# Nanobody variants against a DUF4440 protein

Our target is a DUF4440 domain-containing protein from Ensifer.

Target sequence: MPRMRPIPAIGQARGVSSPGARDVSAVLALVARVEETQWLRDVDGFVSLLAPQAVWTTAFGRQIVGAPAIHAFTAAVLPNLFRDFQALYDVERITFLHADVVAVNVRQIPVDAEGNRRPGEDEGRPLYILRRHDGAWRIVVAQNTTHQNEKIAAQQRAVDEATSGETQAHE

Starting nanobody, numbered sequentially like the target: QVQLQESGGGLVQAGGSLRLSCAASGSINSNYIMGWYRQAPGKQRELVAVIANDKTRYADSVKGRFTISRDNAKNTVYLQMDSLRPEDTAVYYCNARERGSPYDMYWGQGTQVTVSS

The two are predicted to dock like this:
């Protein structure tokens, strides 16, 4: 069955001109290339999308600085991680912070071979900061984040109870 | 729209070889990622091999034994399977996915491969 990518929310910071369709399309194409390189286990292809001094923070909080270090880490992890897993990368939001700088919110959806959502696997919510230099967009900073549905729901319930002014503990 | 038809399956002794073919009814070109998947009874469908341009990826269980290739002039994708084992027994499916498109996948009907010990 055909699946349509959702249309991202497009915005800009105060004082930044409205983005053109070409810029939006180029940003979407870069994220689609990230998706593809991960699926193909194409380490060189993935790193080619990064700025030389890019900083990548993993979902577990490890900060990896520079394209050579990110290459070494990816080469060690990608071939053996999630053997039959792949993820669909849906862009949820593109925010132009500057004409040449964008923040991109991505939803990583773990899927099986047939493209169906894998039950029991957490989604990712990476943030990518892209910069355009010499006509090409590249990732300069990235933060991977795991969207832990069960823990988030529990945390949200605790916040809701505390902000409603009712608690089980009396003082 | 792409329509896919597999052929070349059958019964083979362990240690033997088979070559699967996948004929496409539409033009397949560099804009398609082509693949072979398999499904054994009671198991989930799993990746065997994919090819995009010159990049290939293989499942660990078949590395060194299976080779995916494609001939764009013939609109055909091949899976050469060597050193077959009983655990390779499955229905093998051809798959096509257009690069950059929303997640559309085209599947063949499947061809049975049975490896006897």
């Amino acid at each position: 069955m055909p699946r349509m990518r959702p249309i991202p929310a497009i915005g800009q910071a105060r004082g930044v001109s409205s983005p053109g369709a070409r810029d939006v399309s180029a940003v979407l194409a870069l994220v689609a290339r990230v998706e593809e390189t991960q699926w193909l286990r194409d380490v060189d292809g993935f790193v080619s999308l990064l700025a030389p001094q890019a900083v990548w923070t993993t979902a577990f909080g490890r900060q990896i600085v520079g394209a050579p270090a990110i290459h070494a880490f990816t080469a060690a992890v990608l071939p053996n991680l999630f053997r039959d897993f792949q993820a669909l990368y849906d862009v949820e939001r593109i925010t132009f912070l500057h004409a040449d700088v964008v923040a991109v919110n991505v939803r990583q959806i773990p899927v099986d071979a047939e493209g169906n959502r894998r039950p029991g696997e957490d989604e990712g919510r990476p943030l990518y900061i892209l910069r355009r230099h010499d006509g090409a967009w590249r990732i300069v900073v990235a933060q991977n984040t795991t969207h832990q549905n069960e823990k988030i729901a529990a945390q949200q319930r605790a916040v809701d109870e505390a902000t409603s002014g009712e608690t089980q503990a009396h003082e | 729209q792409v329509q896919l038809q597999e052929s070349g399956g059958g019964l083979v002794q362990a240690g033997g070889s088979l070559r699967l073919s996948c004929a496409a009814s539409g033009s397949i070109n560099s804009n398609y990622i082509m693949g072979w998947y398999r499904q054994a009874p009671g198991k989930q469908r799993e990746l065997v091999a994919v090819i995009a341009n010159d990049k290939t990826r293989y499942a660990d269980s078949v590395k060194g034994r299976f080779t995916i290739s494609r001939d764009n002039a013939k609109n055909t994708v091949y899976l050469q399977m060597d050193s077959l084992r009983p655990e390779d027994t499955a229905v093998y499916y051809c798959n096509a996915r257009e690069r950059g498109s929303p997640y559309d996948m085209y599947w063949g009907q499947g061809t049975q491969v049975t490896v006897s010990s």

Every structure and binding outcome we discuss is computed, and none is measured.

## R57Y and Y103I

With R57Y and Y103I, predicted affinity falls far below our baseline, the starting design. In the baseline, CDR2's R57 hydrogen-bonds to the target backbone at W39 and R83. CDR3's Y103 rests against target R3, R5 and L88 and hydrogen-bonds to D90. The variant has no reliable pose, so we cannot say which change matters more.

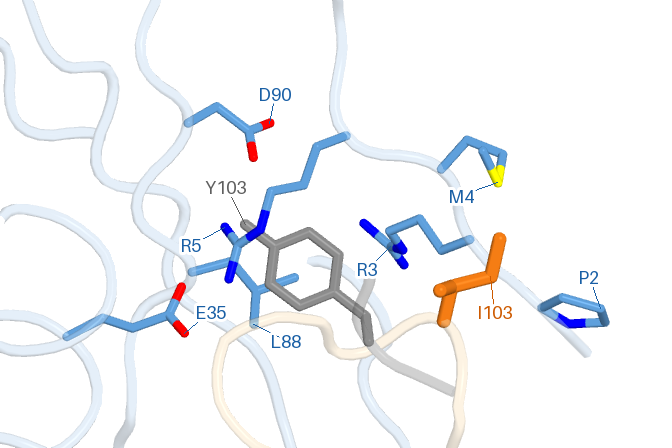
Y103I laid onto the earlier pose near target R3, R5, L88 and D90, with the old side chain gray, the new one orange and target residues blue. Each close-up shows one of several predicted models, with close polar atoms joined by dashes; the discussion ignores those that don't recur across predictions.

## R57P, R99N and Y103F

Putting R57P, R99N and Y103F in the binder is predicted to weaken binding greatly. Proline lacks arginine's hydrogen-bond donors, asparagine cannot keep R99's salt bridge to target E36, and phenylalanine lacks the hydroxyl for target D90. Any of these could contribute, but no dependable pose emerges to tell us.

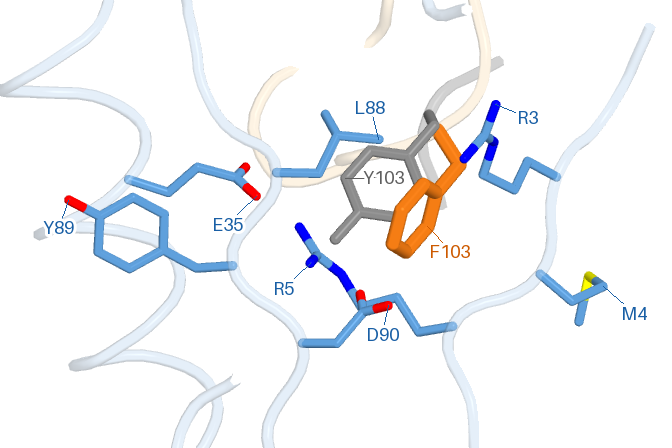
Y103F laid onto the earlier pose, with target R3, R5, L88 and D90.

## K55H, R99H and P102Q

K55H, R99H and P102Q likely make a much looser binder than the baseline, by prediction. Histidine is mostly neutral, so the salt bridges from K55 to target D42 and from R99 to target E36 are at risk. P102, against target R5, also gives up its rigid ring. With the placement uncertain, these remain possibilities.

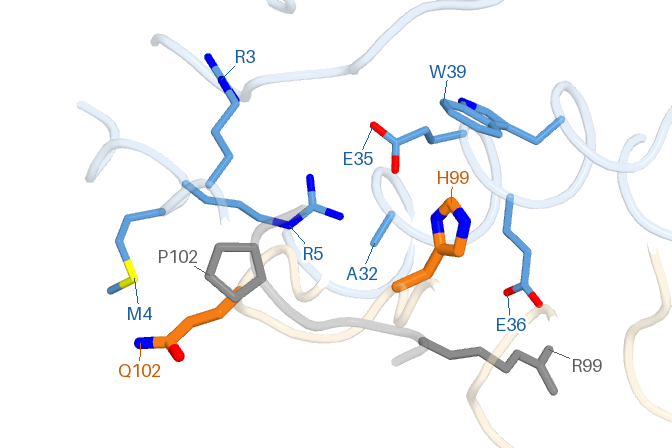
R99H and P102Q, with target R5, E35 and E36.

## R57I, R99N and Y103H

For R57I, R99N and Y103H, the affinity prediction is sharply down. We again remove the arginines that hold the target's backbone and E36, while a smaller ring may not reach target D90. The complex is too uncertain to separate these effects.

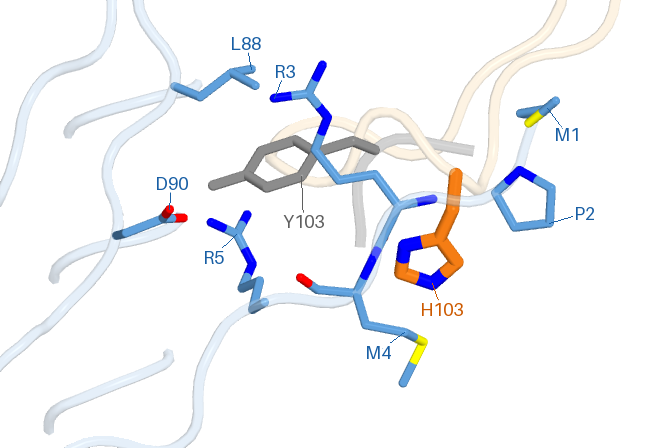
Y103H laid onto the earlier pose, with target R3, R5, L88 and D90.

## K55H

K55H in the binder leaves predicted binding about as it is. Histidine loses the salt bridge to target D42 but still touches it, and it now contacts target L40 and hydrogen-bonds to its backbone. Binder G100 also gains a backbone hydrogen bond to target R5. The salt bridge therefore seems replaceable, though with no clear gain we keep lysine.

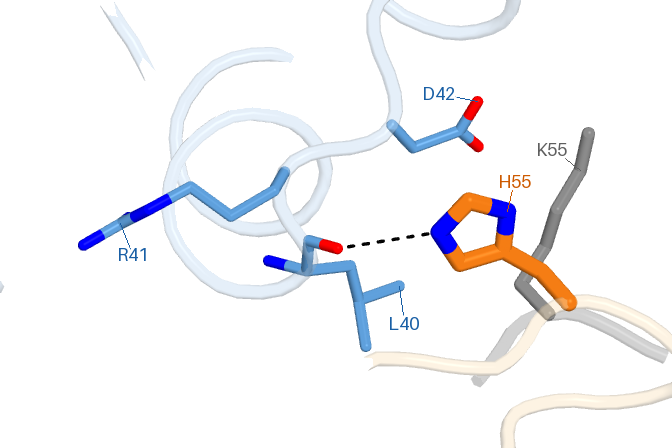
K55H, with target L40, R41 and D42.

## R97I, Y103W and M105Q

R97I, Y103W and M105Q are expected to give a far looser binder. In the baseline, R97 pairs with target E35 and lies against W39, while M105 only grazes the target. Losing that charge pair, or fitting a larger ring at 103, could be costly, but we have no trustworthy pose to inspect.

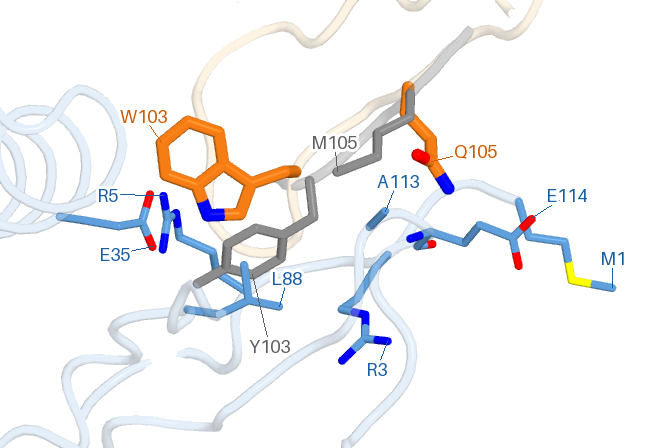
Y103W and M105Q laid onto the earlier pose, with target R5, L88, A113 and E114.

## R57L and P102Q

With R57L and P102Q, computed affinity drops steeply, and the binder cannot be placed with confidence. Leucine cannot make R57's hydrogen bonds to the target backbone, and glutamine may loosen CDR3 beside target R5. Either could be responsible.

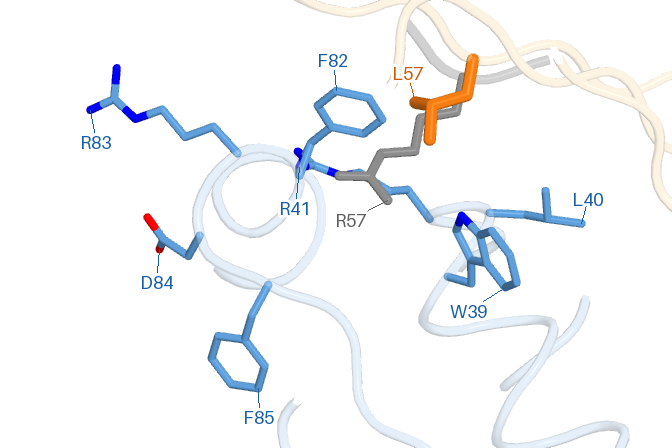
R57L, with target W39, L40, R41 and R83.

## Y103I

Y103I alone is predicted to weaken binding. Isoleucine keeps contact with target R5 but loses R3, L88 and the hydrogen bond to D90, suggesting that this site rewards reach and a polar tip. The drop is smaller than it is alongside R57Y, so that change probably carries its own cost.

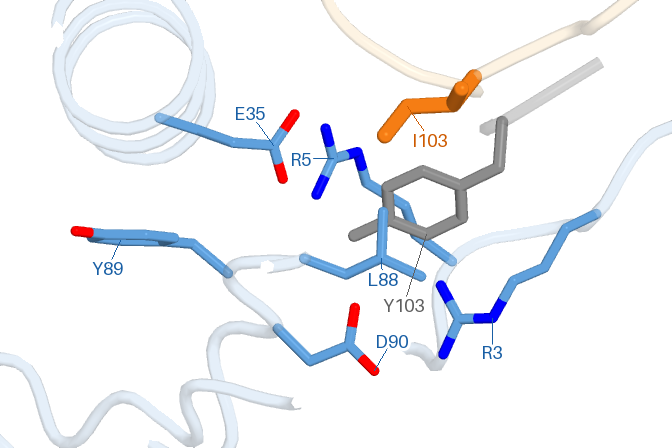
Y103I, with target R3, R5, L88 and D90.

## V50L, S101Y and Y103R

V50L, S101Y and Y103R together make a tighter binder in the prediction. Leucine extends valine's contact with target W39 to L40. Serine 101 has no lasting contact, whereas tyrosine reaches target R5 and L28. R103 trades tyrosine's hydrogen bond to target D90 for a salt bridge with E35, despite the nearby positive charge of R5. We cannot divide the credit, and all three changes enter the baseline.

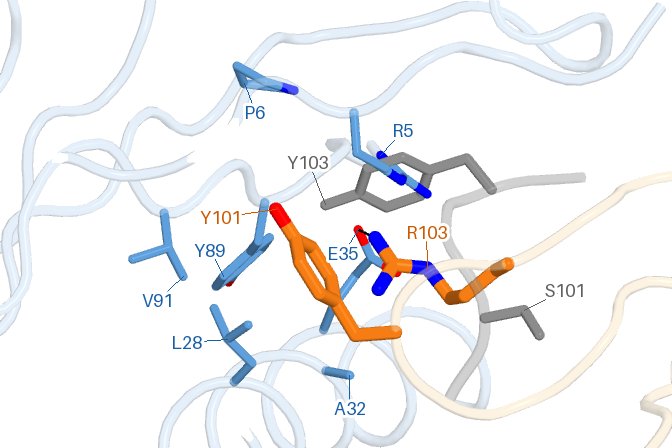
Y103R and S101Y, with the old binder laid onto the new pose near target R5, L28 and E35.

## R97I

For R97I, predicted affinity is down by a wide margin. Isoleucine still touches target W39, but the salt bridge to E35 disappears and the pose shifts. Even with the repulsion from target R5 removed, a purely hydrophobic side chain seems ill suited to this partly polar spot.

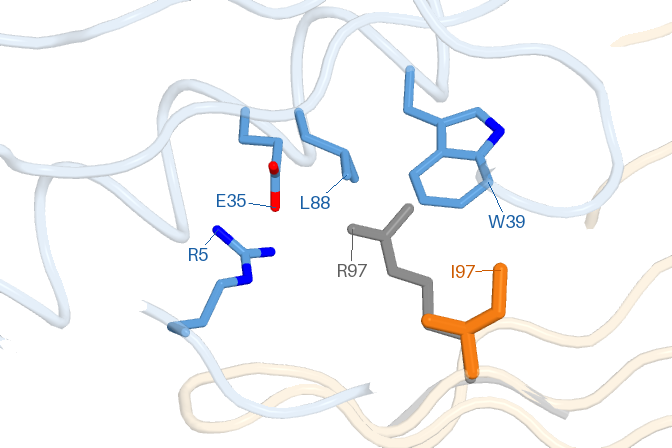
R97I, with target R5, E35 and W39.

## N53Y and P102S

N53Y and P102S in the binder strengthen predicted binding. Where asparagine makes no consistent contact, Y53 hydrogen-bonds to target R33 and D42 and rests on L40. Position 102 only brushes the target either way. Elsewhere, binder R57 settles against target W39, and binder R97 gains a hydrogen bond to target Q86. Tyrosine offers the more visible explanation, but neither change is tested alone. Both join the baseline.

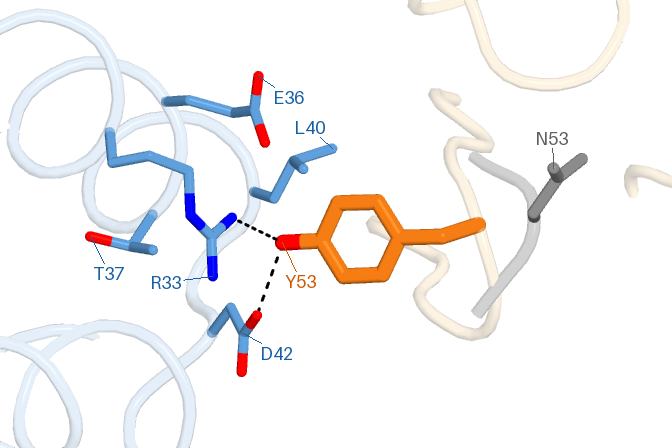
N53Y, with target R33, L40 and D42.

## M105L

M105L is expected to leave the binder neither tighter nor looser. Both side chains skim target A113 and E114, and leucine also brushes P2. Such light contact probably does little to distinguish two similar hydrophobic residues. Methionine stays.

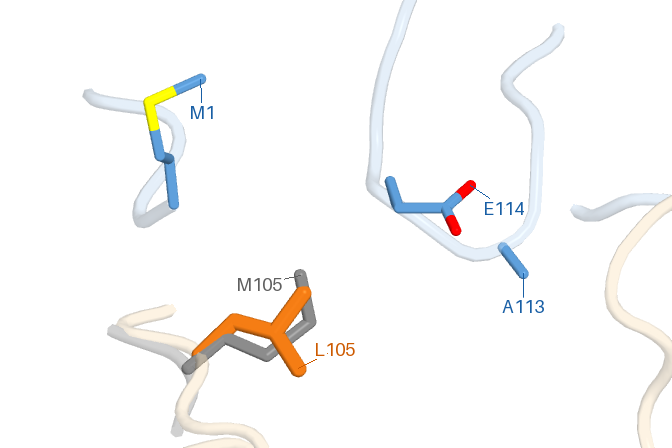
M105L, with target M1, A113 and E114.

## R97Q

With R97Q, predicted affinity goes up, and we have a new baseline. Glutamine gives up the salt bridge to target E35 but keeps the hydrogen bond to Q86. Around it, binder D104 gains contact with target P2, M105 a backbone hydrogen bond with target M1, and W107 contact with target A113. Binder R103 leaves target L88, Y89 and D90. Taken with R97I, this suggests that position 97 needs polarity more than charge.

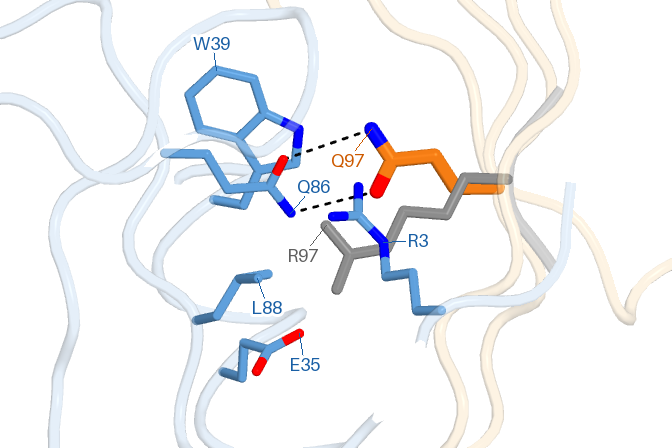
R97Q, with target E35, W39 and Q86.

## R103I

R103I in the binder is predicted to weaken binding severely. In this baseline, arginine forms salt bridges with target E35 and E36 and hydrogen-bonds to the backbone of A32. Isoleucine loses all of these and lies against target R5 and L88. Binder Y101 also lets go of target V91, and M105 loses its bond to target M1. New contacts elsewhere do not compensate, which suggests that R103 helps hold the whole loop in place.

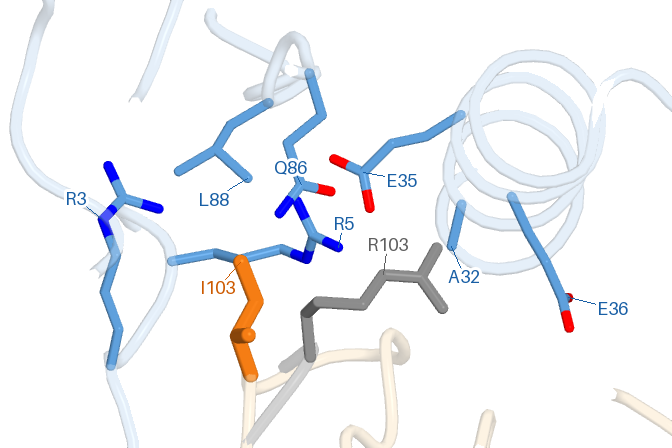
R103I, with target R5, A32, E35, E36 and L88.

## R57W and R103Y

R57W and R103Y give what is modelled as a much looser binder, without a credible pose. Tryptophan is unlikely to reproduce R57's two bonds to the target backbone. Tyrosine restores the starting residue at 103 but cannot form salt bridges with target E35 and E36. Both losses may count.

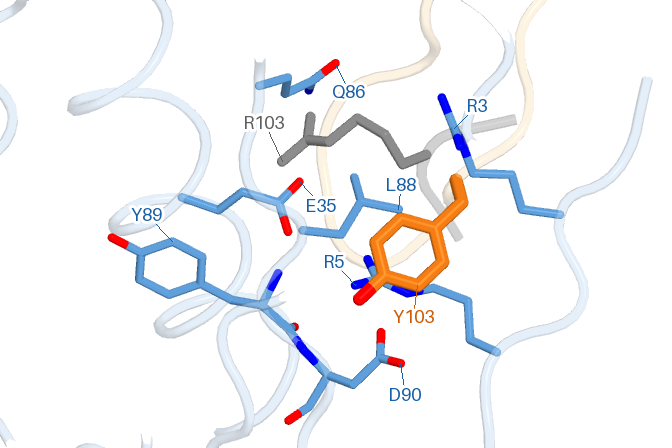
R103Y laid onto the earlier pose, with target R3, R5, E35 and D90.

## L50N, K55R and Y101M

For L50N, K55R and Y101M, computed affinity is far lower, and the pose is unresolved. Asparagine puts a polar group against hydrophobic target W39 and L40. Methionine removes a ring that lies among target R5, L28, A32 and V91 and hydrogen-bonds to the V91 backbone. K55R keeps the charge facing target D42 and looks mildest, though we cannot isolate it.

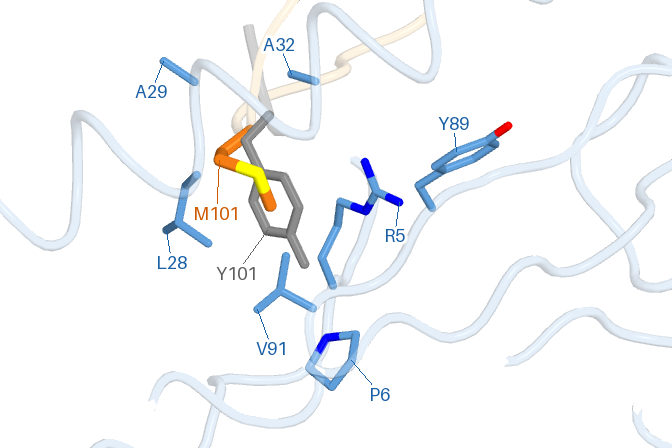
Y101M laid onto the earlier pose, with target R5, L28, A32 and V91.

## R99K

R99K in the binder weakens predicted binding. Lysine still touches target E36 and avoids the repulsion from R33, but the salt bridge is gone. Binder M105 also loses contact with target E114. Charge alone appears insufficient here, perhaps because pairing with E36 takes arginine's longer reach and broader tip.

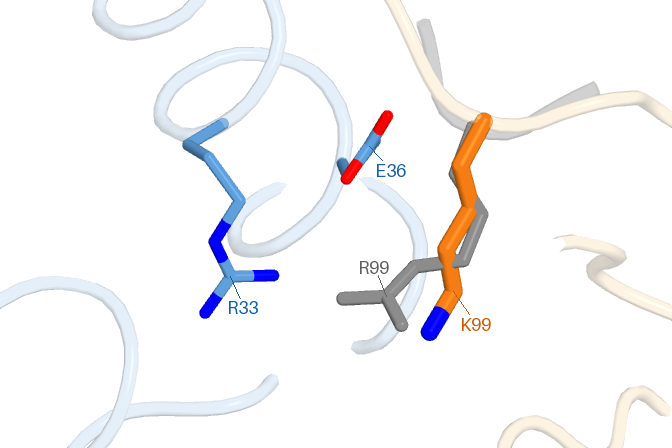
R99K, with target R33 and E36.

## G100D, D104G and Y106D

G100D, D104G and Y106D are predicted to make a far looser binder, with no convincing pose. D104 normally touches target P2 and hydrogen-bonds to the backbone of R3, which glycine has no side chain to do. G100 and Y106 only graze target A32 and M1 respectively, so aspartates there might act through loop shape or charge. The contacts cannot settle it.

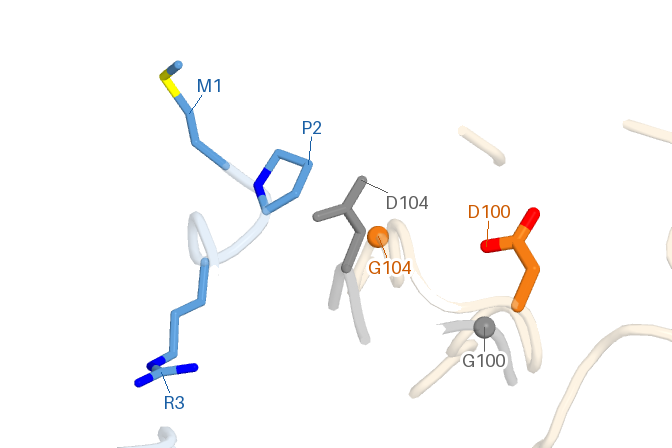
D104G and G100D, with target M1, P2 and R3.

## What this target wants from a binder

Our best design carries V50L, N53Y, R97Q, S101Y, P102S and Y103R. It is predicted to bind far better than the start, with a confidently modelled interface.

Final sequence: QVQLQESGGGLVQAGGSLRLSCAASGSINSNYIMGWYRQAPGKQRELVALIAYDKTRYADSVKGRFTISRDNAKNTVYLQMDSLRPEDTAVYYCNAQERGYSRDMYWGQGTQVTVSS

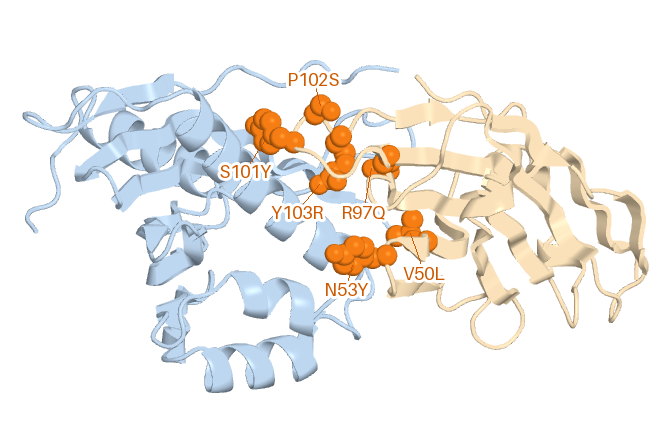
The final complex, with the target pale blue, the binder pale orange and the changed side chains as orange spheres.

In CDR3, the predictions favor arginines at 99 and 103, facing the target's acidic E35 and E36, and a neutral, polar glutamine at 97 for target Q86. These positions have the clearest support, because each is changed alone. The best design also uses tyrosine at 101 against target L28, A32 and V91, while D104 and M105 hold the target's N-terminus.

In CDR2, the predictions favor hydrophobic contact with target W39 and L40, supplied by L50 and A52, and an arginine at 57 bonding to the target backbone. Y53 comes from an improving variant, but its contacts do not persist in the final model, so its role is uncertain. Binder framework residues Y37, R45 and W107 cover target A113, with R45 also pairing with E114.

Position 55 tolerates histidine, and 105 tolerates leucine. The predictions argue against isoleucine at 97 or 103 and lysine at 99. They also discourage replacing R57, since every variant that does so fares far worse, although always alongside other changes.